# A helical minibinder against a putative RecB-family nuclease

The surface this binder covers combines a proline-containing loop, a patch of charged side chains, and a stretch of helices with exposed aromatic, aliphatic and small polar residues. It belongs to a putative bacterial nuclease of the restriction endonuclease-like (RecB) superfamily, and the sequence shown may be a single domain.

Target sequence: MITPIPSSDGSGYASLLAELKERIRTARLQASVAVNRELILLYWSIGREILARQTAEGWGARVIDRLAADLRRDFPDMPGLSPRNLKYMRAFAEAFPKEEIVQQVVAQLPWGHNVKLVEALKDPAERLWYARQAFEHGWSRSCP

Starting design, a minibinder of 64 residues: SLKAEVDRADREAEVAEKRVERMRRNPGNVSKAELSAAKKEFERLHQRNLYLQQLWARQQAANQ

Computed backbone of the complex, before any changes:
């Protein structure tokens, strides 16, 4: 039951403001996670294509250099298309070959965290276990 | 611009990575402490570049 003594305007306003701030923070986080997810999925798909061509057509490191140059020319306003980052995309896609795992777990983690997992751990089961721990415990914001 | 910052961080990380690679190829010329410091600097620049890529993506979405 609400008390019979009316709250001060400052107290009621402060409570409303706090609630609205929390709603705004939650919405911004969700939007940020969605944008993060789409970037990770793009990087994964680029890595999958590089792996497929490397296996089927013998693509080497020089082809990655050429691909980076062509992508940078065609998308001059987008960063992250360096040869170094394309190699990370390939390693990431090799480490997590199942699209469902990427969509559900690792796409929720920042790119730097995913790269660190791939670099630090070589065993696929360990990579997945730590990725799930980071996702379930919210490590993505604080770990990298 | 943020794109320029990402690109600068990428170049800095690349330079730092190549320095670590040179040290590994010539171990007799490098102390253990020097190699460790170079690896730490590379990791810092590397992670900064990767973080800035995500920040750029979020800024693009906000400008929609």
């Amino acid at each position: 039951m609400i008390t019979p003594i009316p709250s001060s305007d400052g107290s009621g306003y402060a409570s409303l403001l706090a609630e609205l701030k929390e709603r705004i923070r939650t919405a911004r986080l969700q939007a940020s996670v969605a944008v993060n997810r789409e970037l990770i999925l793009l990087y994964w798909s680029i890595g999958r294509e590089i792996l497929a061509r490397q296996t089927a057509e013998g693509w080497g490191a020089r082809v990655i250099d050429r691909l980076a140059a062509d992508l940078r020319r065609d998308f001059p306003d987008m960063p992250g298309l360096s040869p170094r980052n394309l190699k990370y995309m390939r390693a990431f896609a090799e480490a997590f070959p199942k699209e469902e795992i990427v969509q559900q777990v690792v796409a929720q983690l920042p790119w730097g965290h995913n790269v660190k997992l791939v670099e630090a751990l070589k065993d696929p089961a360990e990579r997945l276990w730590y990725a799930r721990q980071a996702f379930e415990h919210g490590w993505s914001r604080s770990c990298p | 611009s943020l794109k320029a910052e990402v690109d600068r961080a990428d170049r800095e990380a690349e330079v730092a990575e190549k320095r670590v690679e040179r040290m590994r190829r010539n171990p007799g010329n490098v102390s253990k402490a020097e190699l460790s410091a170079a690896k730490k600097e590379f990791e810092r620049l590397h992670q900064r570049n990767l973080y800035l890529q995500q920040l750029w993506a979020r800024q693009q979405a906000a400008n929609q």

All structures and binding outcomes here are computational predictions, and none has been measured. Each variant is built on, and compared with, the best design so far, called the incumbent. Swaps are always in the binder, which meets the target through two helices.

## The target's proline loop

The first variant has arginine in place of Lys3 on helix 1 and threonine in place of Gln54 on helix 2, and it scores far below the starting design. Lys3 lies along the target loop from Pro76 to Pro79 and hydrogen bonds to the Pro76 backbone. Gln54 bonds to target Asn36 and the backbone of Trp111, partners a short threonine may not reach. The variant cannot be placed reliably on the target, so the cause stays open.

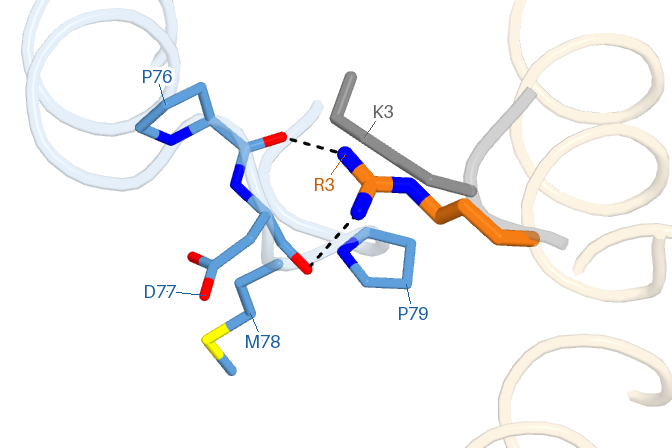
Arginine in place of Lys3 beside target Pro76 to Pro79, with the old side chain gray, the new one orange and target residues blue. Here and below, any dashes link polar atoms that lie close in one sampled model; the text counts only contacts that most of the models share.

With tyrosine in place of Lys3 and phenylalanine in place of Trp56, the design scores far below the incumbent. Trp56, on helix 2, joins Lys3 in covering target Met78 and Pro79. Changing both may loosen the hold on this loop, though there is no dependable model of the new contacts.

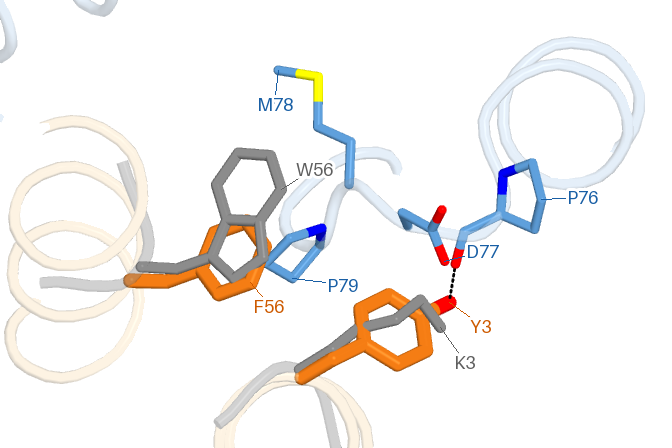
Tyrosine in place of Lys3 and phenylalanine in place of Trp56, with target Pro76 to Pro79.

## The charged patch and its surroundings

Aspartate in place of Glu43, on helix 2, scores above the incumbent. The glutamate sits close to target Glu119, which is also negative, whereas the shorter aspartate only grazes target Lys116. Relief of that repulsion is the likely benefit, even though binder Glu14 loses contact with target Arg84. Asp43 is carried forward.

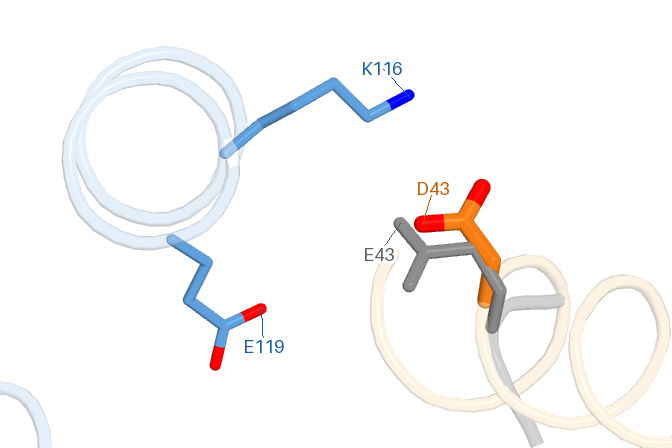
Aspartate in place of Glu43, with target Lys116 and Glu119.

The next variant puts aspartate in place of His46 and alanine in place of Leu50, and it scores above the incumbent. Both sit on helix 2. His46 hydrogen bonds to target Arg84 and rests against Tyr88; Asp46 makes a salt bridge to the arginine and a hydrogen bond to the tyrosine. Ala50 keeps the leucine's contact with target Trp111 but gives up Gly112 and Val115.

Target Arg84 also loses a hydrogen bond from binder Asn49, while regaining Glu14 and forming a salt bridge with Glu17. Surrounding it with acids plausibly helps, but the effects of the swaps cannot be separated. Both are kept.

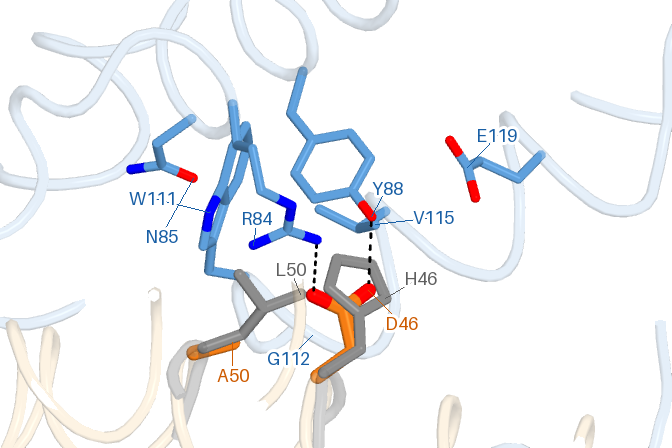
Aspartate in place of His46 and alanine in place of Leu50, with target Arg84, Tyr88, Trp111, Gly112 and Val115.

Valine in place of Gln53 with serine in place of Gln54 scores far below the new incumbent. From helix 2, Gln53 hydrogen bonds to target Tyr43 and Asn85, and Gln54 reaches the backbone of target Trp111. The replacements hardly meet the target and appear too short to bridge the gap. The salt bridges from binder Glu17 and Asp43 also disappear.

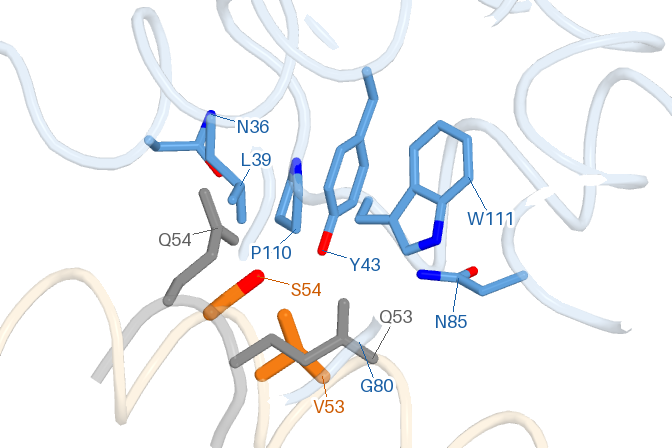
Valine in place of Gln53 and serine in place of Gln54, with target Asn36, Tyr43, Asn85 and Trp111.

On helix 1, glycine in place of Ala13 and alanine in place of Glu14 give a variant that scores below the incumbent. Position 13 only brushes target Arg84 either way, while Ala14 gives up most of the glutamate's contact with it. That loss may matter, as may glycine's tendency to destabilize a helix.

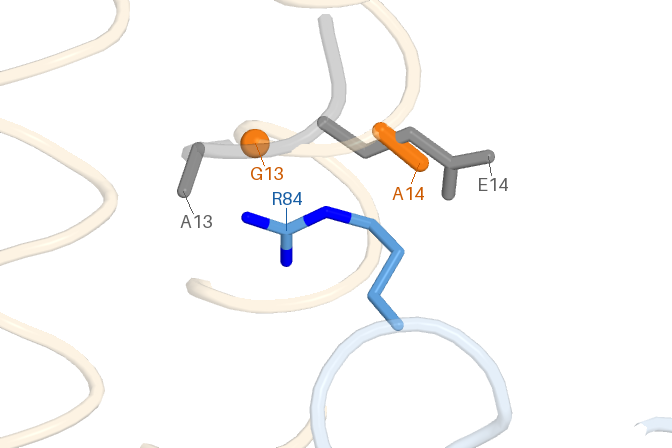
Glycine in place of Ala13 and alanine in place of Glu14, with target Arg84.

## Along the face of helix 2

A variant with leucine in place of Gln47 and leucine in place of Trp56 scores far below the incumbent. Gln47 hydrogen bonds to target Arg141 and the Gly112 backbone, and Trp56 to the backbone of target Asp77. A leucine side chain cannot make such bonds, which may explain the result, although the variant's position on the target is uncertain.

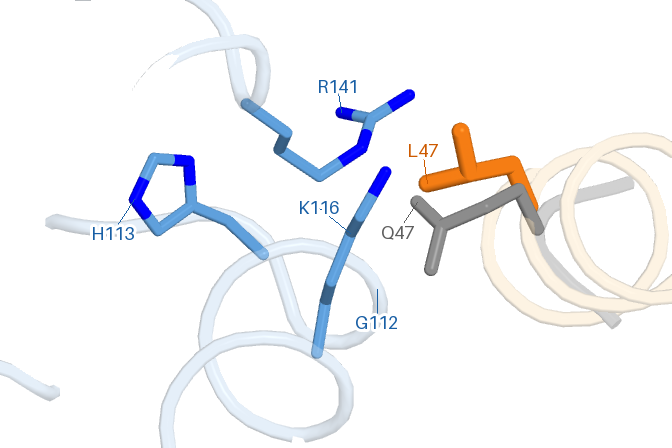
Leucine in place of Gln47, laid onto the earlier design's pose, with target Gly112, His113, Lys116 and Arg141.

Given lysine in place of Asp46 and lysine in place of Arg58, the design scores far below the incumbent. Lys46 pairs with target Glu119 but forfeits the salt bridge to Arg84 and the hydrogen bond to Tyr88. Lys58 bonds to target Ser32, losing the arginine's contacts with Val35 and Asn36. Reversing the charge beside Arg84 is a likely cost, though either swap could contribute.

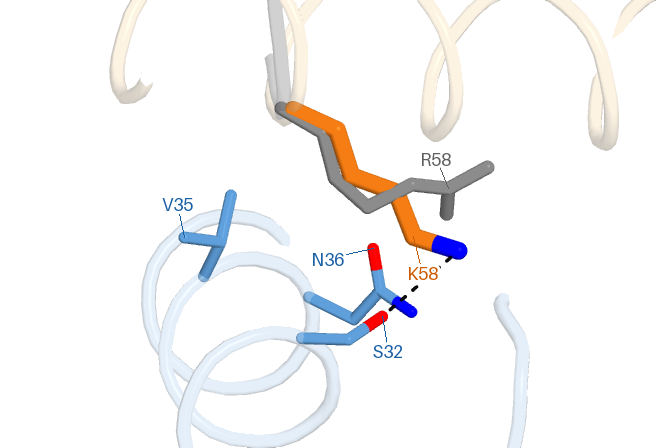
Lysine in place of Arg58, with target Ser32, Val35 and Asn36.

Valine in place of Gln54, together with leucine in place of Ala57, scores far below the incumbent. Valine cannot reproduce the glutamine's bond to the target Trp111 backbone, and leucine may crowd the spot where Ala57 skims target Val35 and Leu39. No trustworthy complex emerges to test either idea.

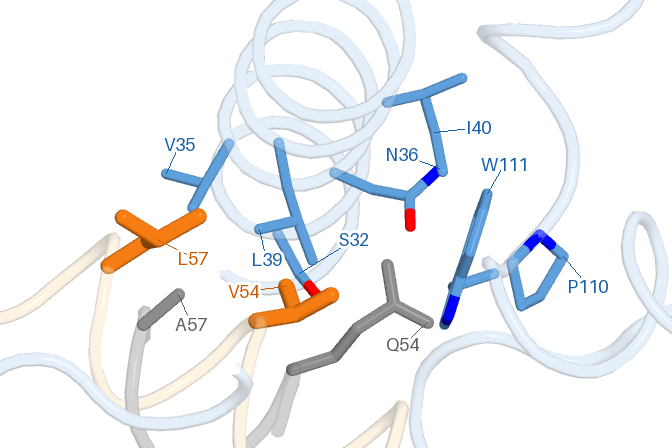
Valine in place of Gln54 and leucine in place of Ala57, with target Val35, Asn36, Leu39 and Trp111.

Histidine in place of Asn49 and arginine in place of Gln53 yield a variant scoring far below the incumbent. Asn49 is only marginally in touch with target Arg84, whereas Gln53 is tied to target Tyr43 and Asn85. A longer, positive side chain may fit that site poorly, but the modelled arrangement is too uncertain to show it.

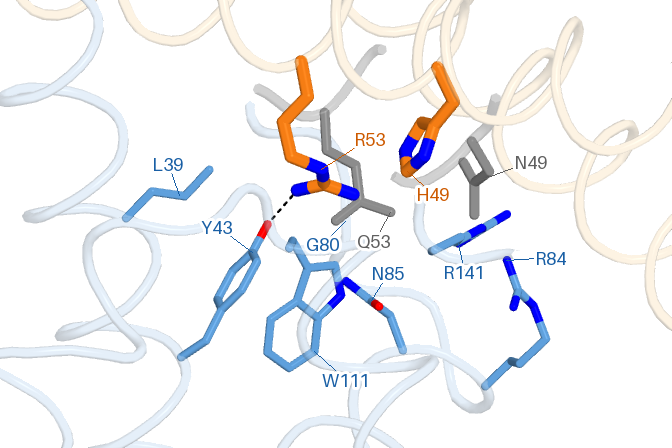
Histidine in place of Asn49 and arginine in place of Gln53, with target Tyr43, Gly80, Arg84 and Asn85.

With methionine in place of Lys3 and leucine in place of Gln53, the variant scores below the incumbent. Both new side chains lie against the target's proline loop, but the hydrogen bonds to target Pro76, Tyr43 and Asn85 are gone. Binder Glu14 and Glu17 also leave target Arg84. Nonpolar contact seems an incomplete substitute for the lost bonds.

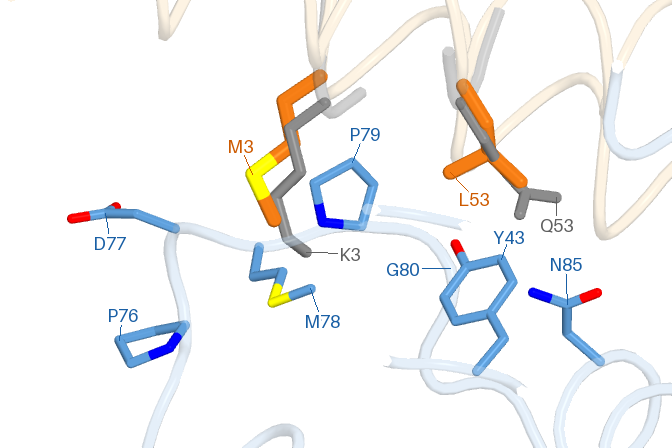
Methionine in place of Lys3 and leucine in place of Gln53, with target Tyr43, Pro76 to Gly80 and Asn85.

Histidine in place of Gln54 with glutamine in place of Arg58 scores far below the incumbent. His54 bonds to target Ser32 and stays against Asn36, but no longer reaches Pro110 or Trp111. Gln58 retains little of the arginine's contact, and binder Ala61 loses target Val35, suggesting that this end of the helix is less well seated.

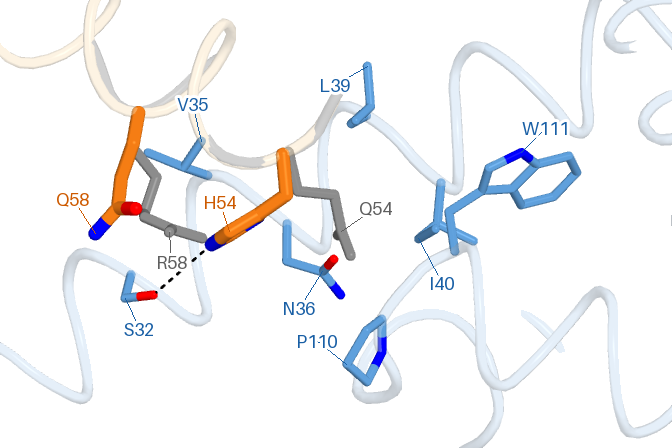
Histidine in place of Gln54 and glutamine in place of Arg58, with target Ser32, Val35, Asn36, Pro110 and Trp111.

Another variant has alanine in place of Glu17, on helix 1, and glutamate in place of Gln47; it scores below the incumbent. Ala17 drops the salt bridge to target Arg84. Glu47 trades hydrogen bonds with target Gly112 and Arg141 for a salt bridge to Lys116. Binder Asp10 and Glu14 gain salt bridges too, yet the new charge pairs apparently do not repay the losses.

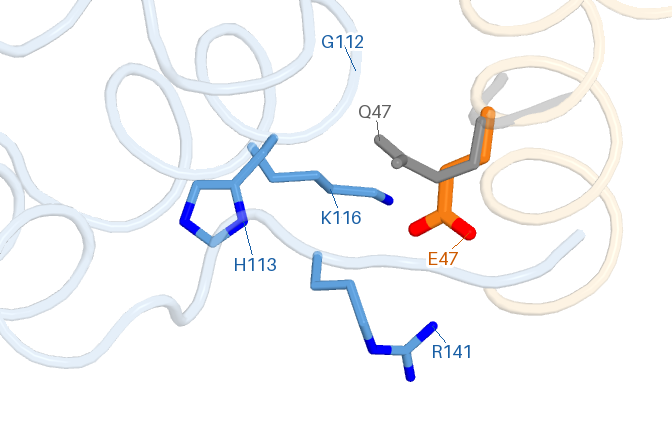
Glutamate in place of Gln47, with target Gly112, His113, Lys116 and Arg141.

## The aromatic patch and the rim

Tryptophan in place of Asp46 and valine in place of Ala50 together score far below the incumbent. Trp46 spreads over target Arg84, Asn85 and Tyr88 without the aspartate's salt bridge or hydrogen bond, and binder Asp10 also loses its bridge to Arg84. Val50 touches target Trp111, as alanine does. The contacts suggest that lost charge pairing is the main cost, though neither swap is tested alone.

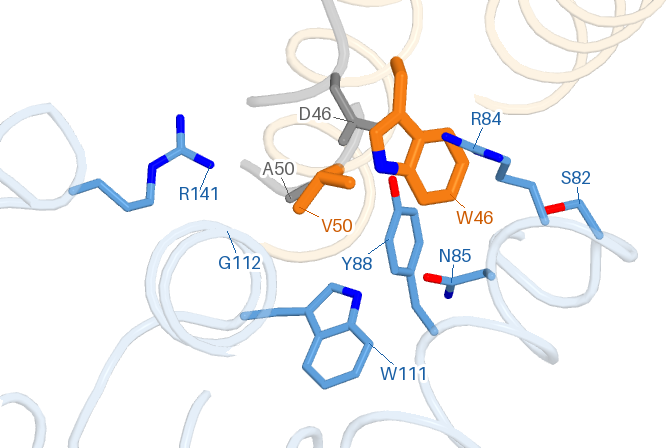
Tryptophan in place of Asp46 and valine in place of Ala50, with target Arg84, Asn85, Tyr88 and Trp111.

With serine in place of Lys3 and serine in place of Ala13, the design scores far below the incumbent. Serine is probably too short to follow the target loop as Lys3 does, and it favors a helix less than Ala13, which scarcely meets the target. The new contacts cannot be modelled with confidence.

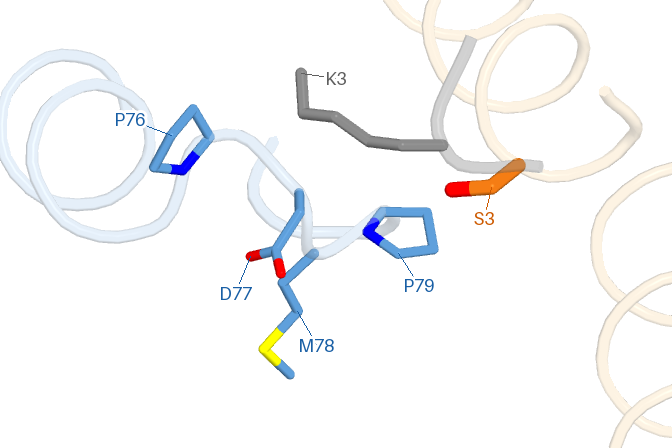
Serine in place of Lys3, with target Pro76 to Pro79.

Phenylalanine in place of Ala50 and tyrosine in place of Gln54 together score above the incumbent. Where alanine meets only target Trp111, Phe50 also covers Tyr88, Gly112 and Val115, a largely nonpolar surface suited to an aromatic ring. Tyr54 leaves target Pro110 and Trp111 to bond with Ser32 and lie against Val35 and Asn36. Binder Arg58 loses its bond to target Asn36, and Ala61 its contact with Val35.

The earlier His54 variant also bonds to Ser32, so that bond alone seems insufficient. Broader coverage by one or both rings is the likelier explanation. Both swaps are carried forward.

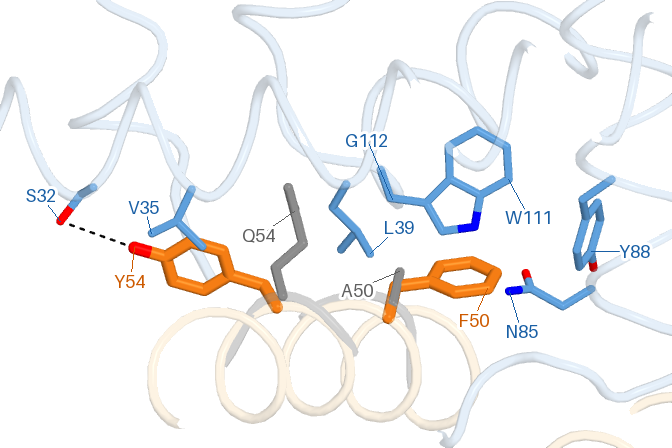
Phenylalanine in place of Ala50 and tyrosine in place of Gln54, with target Ser32, Val35, Tyr88, Trp111 and Gly112.

A variant with aspartate in place of Glu14 and asparagine in place of Tyr51 scores far below this incumbent. Glu14 leans on target Arg84, and Tyr51, on helix 2, on target Pro144. Neither replacement holds a lasting contact, probably for lack of reach. Binder Lys3, Asp10 and Gln47 also lose polar links to the target.

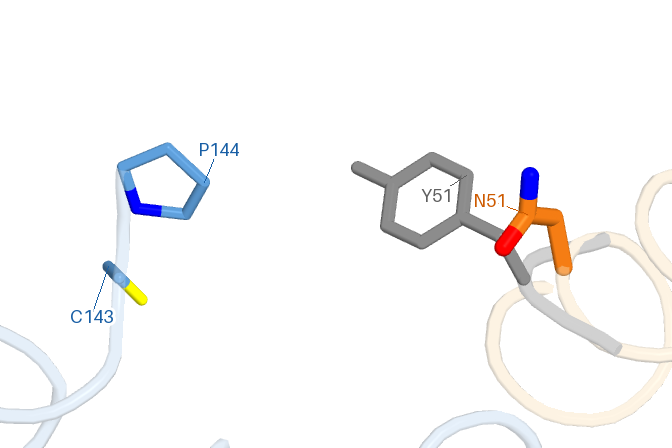
Asparagine in place of Tyr51, with target Cys143 and Pro144.

## The interface as a whole

The best design carries Asp43, Asp46, Phe50 and Tyr54. It scores far above the starting design, and its interface is predicted with confidence.

Final sequence: SLKAEVDRADREAEVAEKRVERMRRNPGNVSKAELSAAKKEFDRLDQRNFYLQYLWARQQAANQ

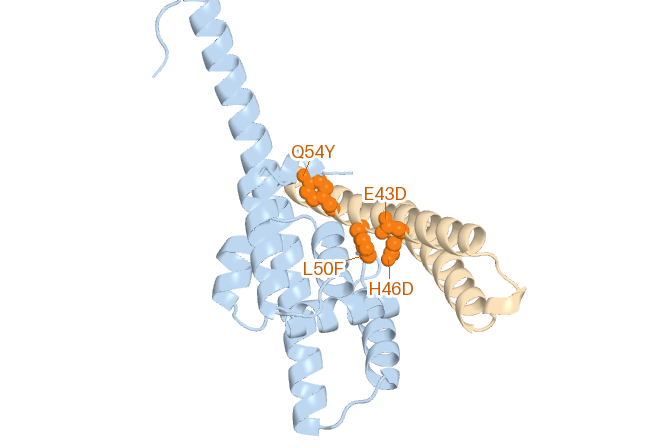
The whole final complex, with the target pale blue, the binder pale orange and side chains that differ from the start as orange spheres.

Because most swaps come in pairs, preferences at single positions are largely inferred. The predictions favor acidic side chains around target Arg84, supplied by binder Asp10, Glu14, Glu17 and Asp46. At binder position 43 they favor aspartate over glutamate, near target Lys116 and away from Glu119. They also favor aromatic rings on helix 2: Phe50 against target Tyr88 and Trp111, Tyr51 against Pro144, and Tyr54 against Val35 and Asn36.

Elsewhere, the favored side chains combine reach with hydrogen bonding: binder Lys3 and Trp56 on the target's proline loop, Gln47 at target Gly112, and Gln53 at target Tyr43 and Asn85. The predictions weigh against a positive or bulky residue at binder position 46, short side chains at 14, 51 and 54, and nonpolar replacements for the glutamines at 47 and 53.